The target was peptide deformylase from an unclassified member of the Chloroflexota.

Target sequence: MAVLTIRTAPDPVLRRKTNRVTKIDTSIKKLIDDMIETMYAAKGVGLAANQVGVSLRLLVMGIPDDEQEGVVNEHIVINPEFVKMGEEATVEEGCLSIPGYRGTLKRAQWVKVKGLDREGKAVRYKAEGLMAQAFQHEIDHLDGILYIDRMKEQGTLETLTELKEGEPVEVAAAV

Starting binder: MSPEHLAELREIARRIAPQARDREEMRRLAYRELGRRGFLGQGNEFVLFQLIERFMRERAAAQ

Predicted complex (target, then binder):
């Protein structure tokens, strides 16, 4: 397994709509493994394939298990699609491809997503909380959309804040 | 995130849970610790907040 280079804005690969995966072969499975290793090294909860320079509709996530202490569930979704979502709330996000920043935006608090697993079998997810947020974030990447685009749409771009090491982060009323 | 990173966040949460008196203080303490360790961003705050709240609930239930 290898740690891949994470592409950062304004790399054009982040703006292309990704291509569907039509064949799940050994190269796709290796990419999945490398993406998981990359996500872990970067301490992220999710990663989209175009963030590592591969324009394929594929995402990985590492989400803590709600019930089993210390367990992280890995999720691999090929050709993901939203089926349904609802209940917007304000959340905070950052992105490995926009390092050093965070901001607030509205996301659906639950989503239903379908796609294929690593073996090409159909899978469906009912996700809430962090996992719902991560699905929306990562699927946006696969559509060439960054979370700052969503912030701009929603009028929350002024909440974009530079993260400084060691400095306390305060919730600013109108930053 | 890796299991090792989750364990680190759990350690942080155990320290913060008895110190935080309200949500704003919890957030301030959490952000400070994540900033010191270079963990800000990519959902780390969300996970840490959930862990802190879980430990706070568990402590309350033990009374």
């Amino acid at each position: 397994m290898a740690v891949l280079t994470i592409r950062t804005a304004p790399d054009p690969v982040l703006r292309r709509k990704t291509n569907r995966v039509t064949k799940i072969d050994t190269s796709i499975k290796k990419l999945i493994d490398d993406m998981i290793e990359t996500m872990y090294a970067a301490k992220g909860v999710g990663l989209a394939a175009n963030q590592v320079g591969v324009s394929l509709r594929l995402l990985v996530m590492g989400i803590p298990d709600d019930e089993q202490e210390g367990v992280v569930n890995e999720h691999i979704v090929i050709n993901p699609e939203f089926v349904k979502m609802g209940e917007e709330a304000t959340v905070e996000e950052g992105c490995l491809s926009i390092p050093g920043y965070r901001g607030t935006l509205k996301r659906a608090q639950w989503v239903k997503v379908k796609g294929l697993d690593r073996e090409g079998k159909a899978v469906r997810y009912k996700a809430e909380g962090l996992m719902a947020q991560a699905f929306q974030h990562e699927i946006d990447h696969l559509d060439g959309i960054l979370y700052i685009d969503r912030m701009k749409e929603q009028g929350t771009l002024e909440t974009l804040t530079e993260l400084k090491e060691g400095e306390p982060v305060e919730v600013a009323a109108a930053v | 995130m890796s299991p090792e990173h989750l364990a680190e966040l759990r350690e942080i949460a155990r320290r913060i849970a008895p110190q935080a008196r309200d949500r704003e203080e919890m957030r301030r303490l959490a952000y400070r610790e994540l900033g010191r360790r270079g963990f800000l961003g990519q959902g780390n705050e969300f996970v840490l907040f959930q862990l802190i709240e879980r430990f706070m609930r568990e402590r309350a239930a033990a009374q």

All structures and outcomes here were computed rather than measured, with each effect judged by comparing predicted interfaces.

The first variant combined L6->Q and V47->A in the binder, and was predicted to reduce binding. L6 in helix 1 had rested against target P64, G70 and V72, and V47 in helix 3 also met that proline. A polar amide and a shorter side chain plausibly weakened this nonpolar patch, but the variant could not be placed reliably. The starting design remained the reference.

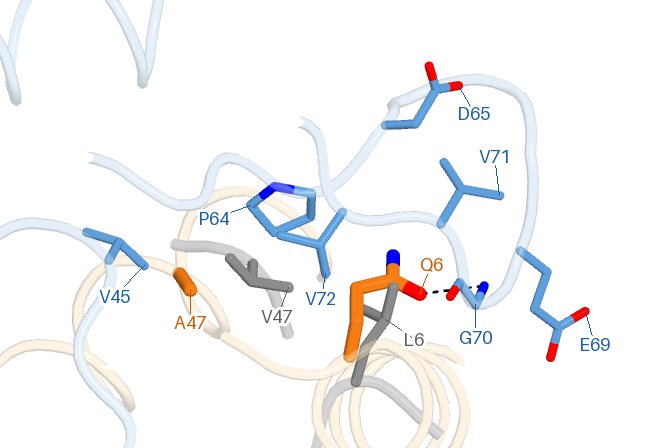
L6->Q and V47->A near target P64, G70 and V72, with old side chains gray, new ones orange and target residues blue. Here and below, any dashes link polar atoms that lie close in one sampled model; the text goes by what most predictions agree on, which may be fewer bonds.

Under R10->P and L40->F, predicted affinity moved downward. R10 had formed a salt bridge with target E69, and the loop residue L40 had leaned on target L163. Proline lacks a backbone NH and may have disrupted helix 1, although without a dependable model of the complex neither change could be singled out.

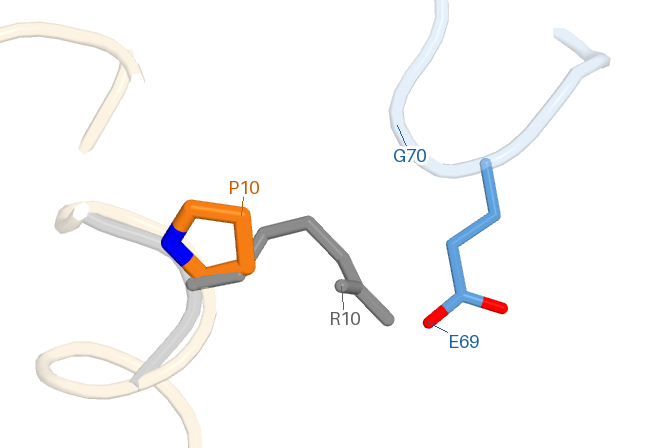
R10->P beside target E69 and G70, with the variant overlaid on the earlier design's pose.

The predicted effect of F39->Y with F46->R was beneficial. Y39 lay against target K43 as the phenylalanine had. R46 in helix 3 kept contact with target G129 and L130 and added a hydrogen bond to Q133, while binder Q42 gained one to target E138. Arginine's aliphatic stem and polar tip seemed suited to this mixed surface, though the two changes were not separated. This variant became the reference.

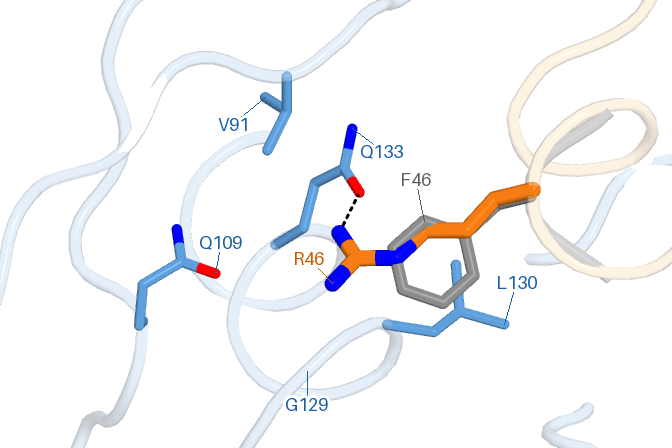
F46->R near target G129, L130 and Q133.

Next came P3->S and R32->Q, which reduced predicted binding. P3 had sat against target V72, which serine only brushed, and Q42 lost its hydrogen bond to target E138. R32 had no steady partner, and glutamine merely grazed target V171. Losing proline's nonpolar ring may have mattered more, despite new contacts from binder M1 and G41.

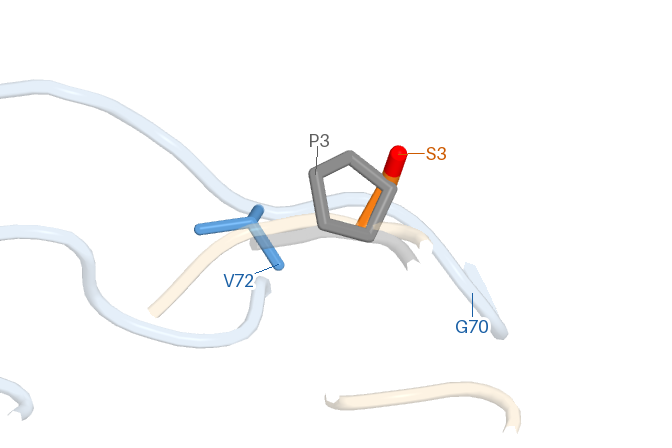
P3->S beside target G70 and V72.

With L6->V and G38->F, modelled affinity fell sharply. Valine is shorter than the leucine that had reached target P64, G70 and V72, and phenylalanine added bulk at a loop glycine that had only skimmed target E165. Either could have been disruptive; no trustworthy arrangement emerged to distinguish them.

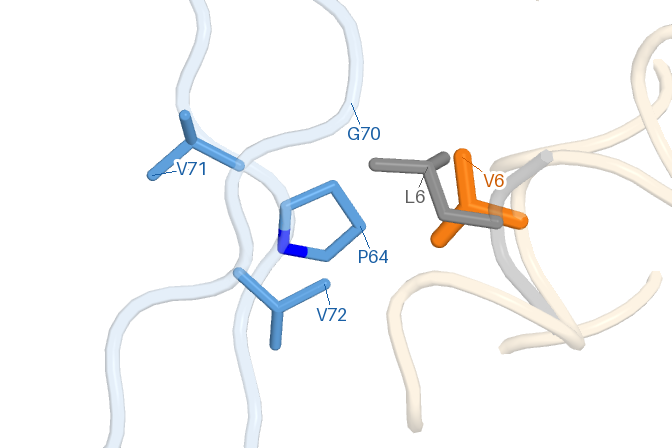
L6->V near target P64, G70 and V72.

The effect of H5->F with L6->I was predicted to be strongly detrimental. H5 had lain along target K43, and isoleucine kept leucine's size but moved its branch toward the backbone. Again the binder's placement was uncertain. Glutamine, valine and isoleucine at position 6 had all accompanied losses, suggesting a need for leucine's shape, although each came with a second change.

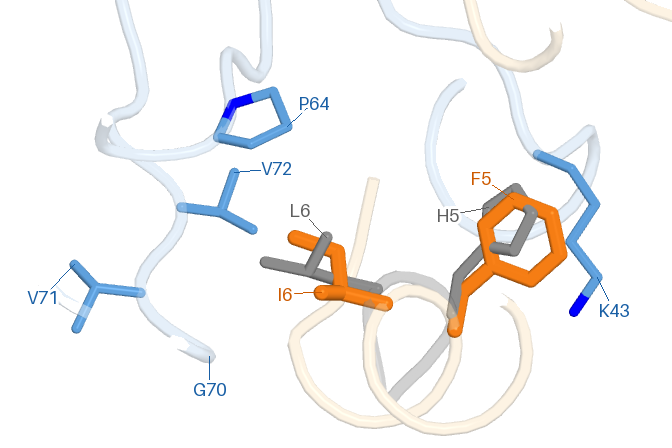
L6->I and H5->F near target K43, P64 and V72.

R10->I together with Q42->F was predicted to enhance binding greatly. I10 gave up the salt bridge and barely reached target E69, which paired with binder R14 instead. Q42 had touched target V45 and hydrogen-bonded to E138 and the G46 backbone. F42 instead nestled among target V45, E93, Q133, A134 and H137, with a backbone hydrogen bond to G94. Filling this pocket with a hydrophobic group was the likelier source of the gain, though it was not tested alone. Both changes entered the reference, even with binder E45 now near the like-charged target E92.

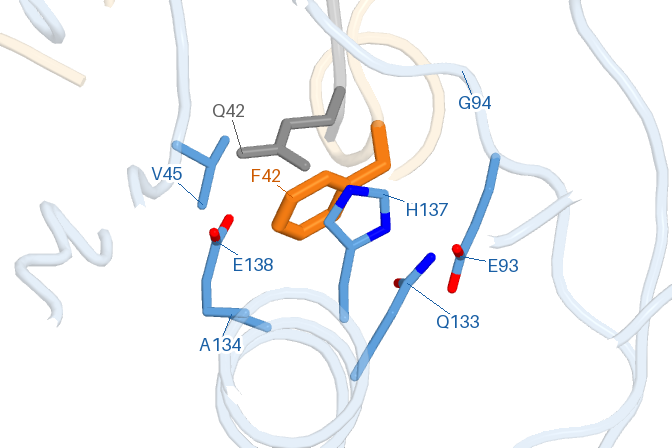
Q42->F among target V45, E93, G94, Q133, A134, H137 and E138.

Under L40->Y, predicted affinity moved upward. Leucine had contacted target L163 and made a backbone hydrogen bond to R102. Tyrosine kept L163 and extended to target P99 and G100, whose proline ring and exposed backbone probably suited a flat aromatic group. Binder E8 also gained a salt bridge to target K43, while M1 reached target V45 and F42 reached target L130. This became the reference.

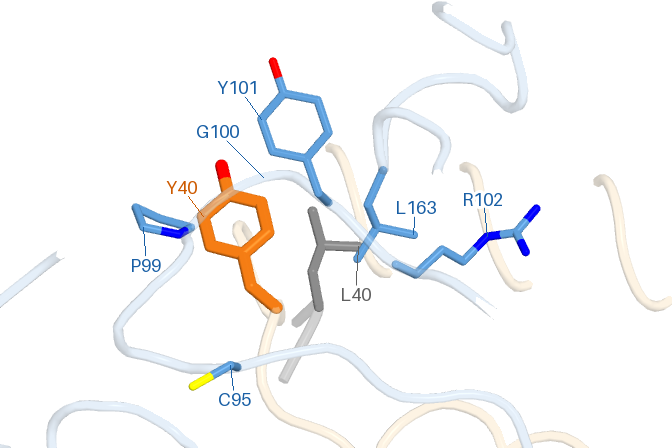
L40->Y near target P99, G100, R102 and L163.

For H5->S, essentially no effect on affinity was expected. Serine retained only a trace of histidine's contact with target K43, and M1 lost target V45, while binder R37 and G41 gained backbone hydrogen bonds. The histidine appeared dispensable, but the reference stayed as it was.

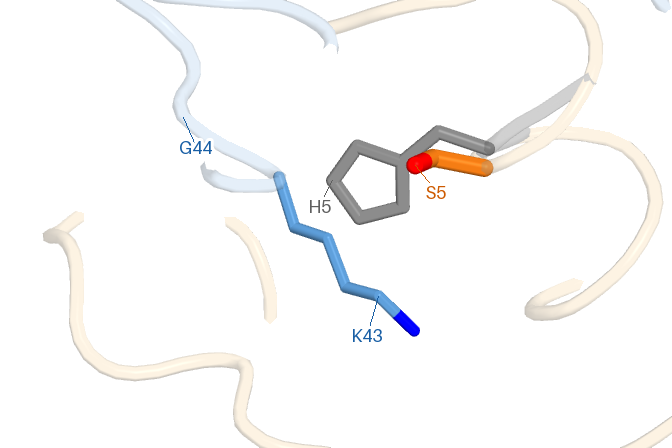
H5->S beside target K43 and G44.

The pair Y31->Q and G43->Y reduced predicted binding severely. Y31 in helix 2 had hydrogen-bonded to target E92 and rested on R102 and L163, whereas glutamine met only V169. Y43 pressed against target V45, L130 and Q133, where glycine had made little contact. The binder shifted, its Y40 left target P99 and G100, and the E8 salt bridge broke. A lost aromatic anchor, crowding in the loop, or both could have been responsible.

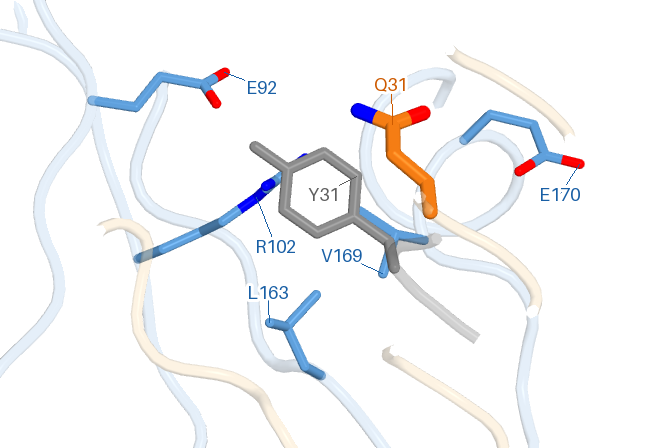
Y31->Q near target E92, R102, L163 and V169.

Under M1->L, computed affinity dropped steeply. Methionine had made backbone hydrogen bonds to target G44 and G62 and lain against V45 and P64. Leucine kept only G44 and V45, and binder F42 lost target L130. A long, flexible, unbranched side chain apparently let the N-terminus seat itself in a way that leucine could not.

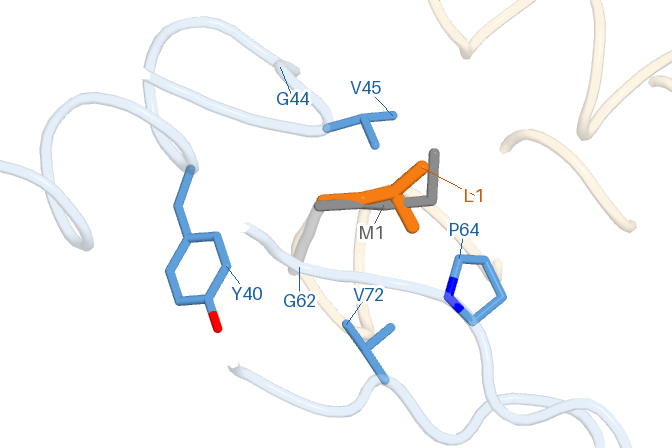
M1->L near target G44, V45, G62 and P64.

No appreciable effect on affinity was expected from I10->M with R36->S. Methionine made fuller contact with target E69, and serine lost arginine's glancing touch on target E165. Both positions seemed peripheral, and neither change was kept.

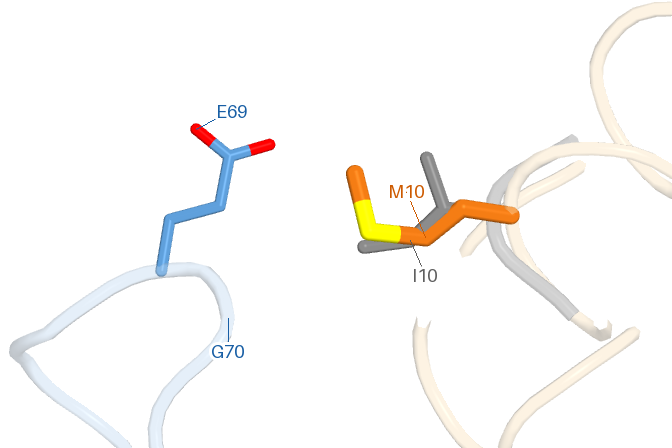
I10->M beside target E69 and G70.

R54->H did little to predicted binding. Histidine gave up the salt bridge from helix 3 to target E69, and the one between binder E8 and target K43 also disappeared. These ion pairs evidently contributed little, perhaps because water competes well for surface charges.

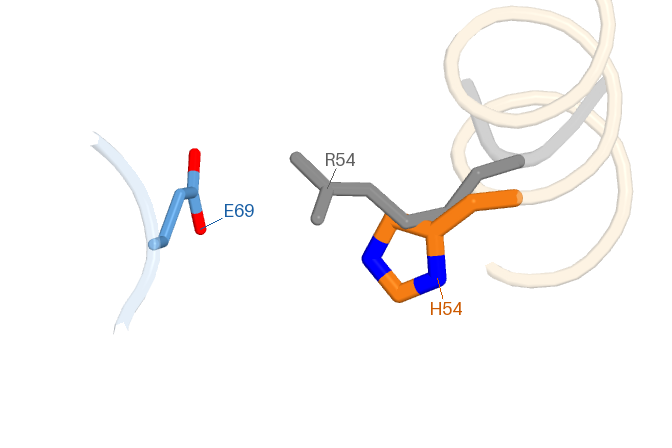
R54->H beside target E69.

With H5->S and R27->K, predicted affinity hardly moved. Serine again loosened contact with target K43, and lysine, despite its charge, did not preserve the salt bridge from R27 to target E92. Since H5->S alone had been neutral, this bridge also looked expendable.

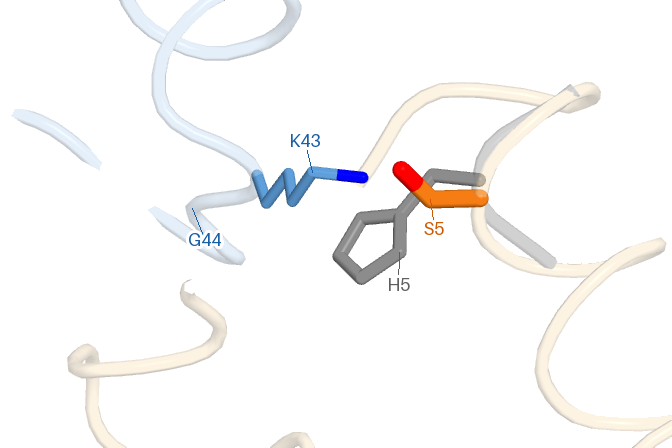
H5->S near target K43 and G44.

The modelled effect of R27->K with N44->S was detrimental. Lysine again lost target E92, and the shorter serine lost the hydrogen bond from N44 to the backbone of target K43. New contacts between binder H5 and target Y40 did not compensate. Because R27->K had just been tolerated, the asparagine at the start of helix 3 was the more probable loss.

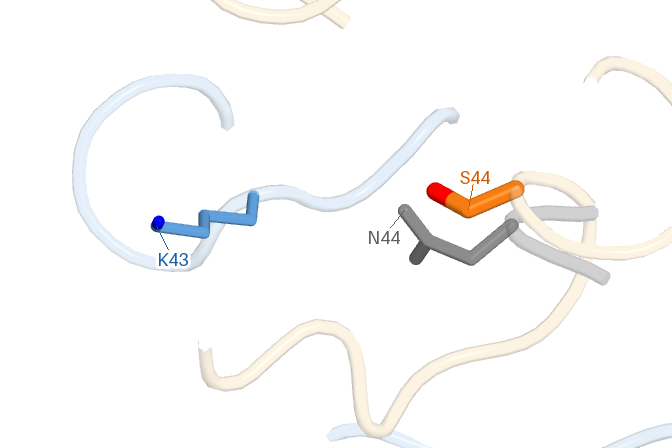
N44->S beside target K43.

F42->L left predicted binding about the same. Leucine lost target V45 and L130 but kept E93, Q133, A134, H137 and the backbone hydrogen bond to G94. The pocket thus seemed to need hydrophobic bulk rather than an aromatic ring specifically. The reference kept phenylalanine.

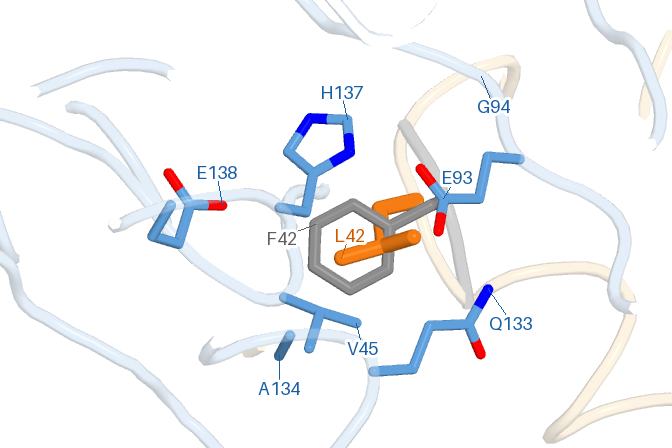
F42->L among target V45, E93, G94, Q133, A134 and H137.

Under S2->L and R54->N, predicted affinity moved far downward. Leucine contacted target Y40 as serine had, and asparagine lost the salt bridge to target E69. Losing that bridge had been harmless with histidine, which cast suspicion on S2->L, though the contacts did not explain so large a drop.

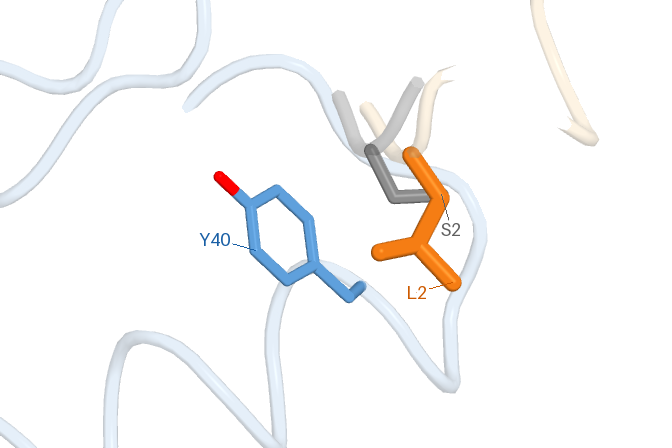
S2->L beside target Y40.

The expected effect of S2->D was detrimental. Aspartate still touched target Y40, but binder E8 lost target K43 and binder F42 lost target L130. Taken with the leucine variant, this suggested that a small, neutral residue fitted best just ahead of helix 1.

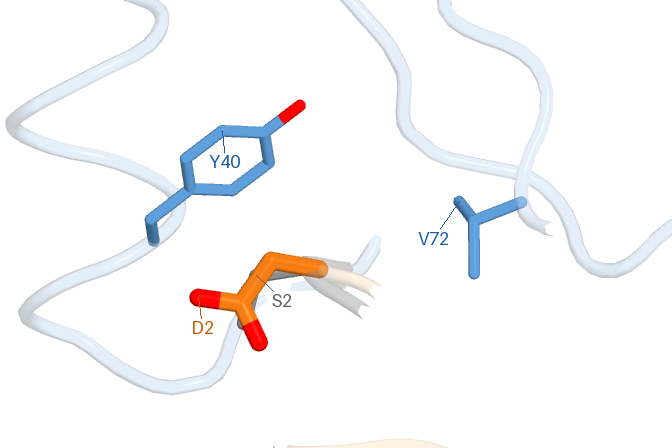
S2->D near target Y40 and V72.

The best design was therefore the reference established by L40->Y, which also carried R10->I, F39->Y, Q42->F and F46->R. It had a confidently modelled interface and was predicted to bind far better than the start.

Final binder: MSPEHLAELIEIARRIAPQARDREEMRRLAYRELGRRGYYGFGNERVLFQLIERFMRERAAAQ

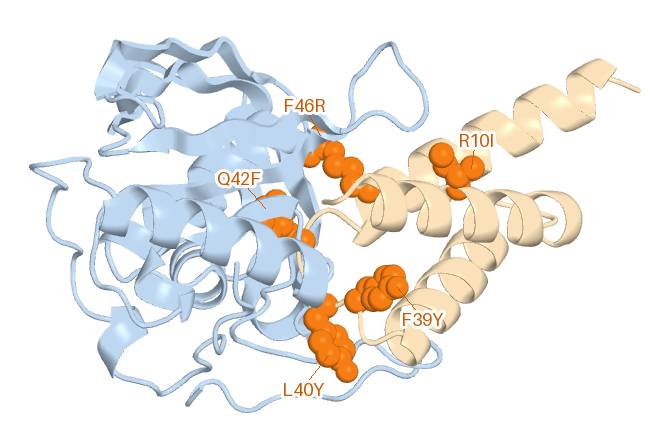
The final complex, with the target pale blue, the binder pale orange and side chains that differ from the start as orange spheres.

For this target, the predictions favored a binder loop with a bulky hydrophobic residue at 42, phenylalanine or leucine, in the pocket by target A134 and H137, and tyrosine at 40 across target P99, G100 and L163. At the binder's N-terminus they favored methionine at 1 against target V45 and P64, followed by a small, neutral serine.

Paired changes gave less certain support for P3 and L6 near target V72, Y31 against target E92 and R102, N44 bonding to the backbone of target K43, and R46 reaching target Q133. Binder H5 and the salt bridges from R27 and R54 appeared negotiable. The predictions argued against leucine at 1, larger or charged residues at 2 and, more tentatively, replacing L6, putting proline in the middle of helix 1, or placing aromatic rings at glycines 38 and 43.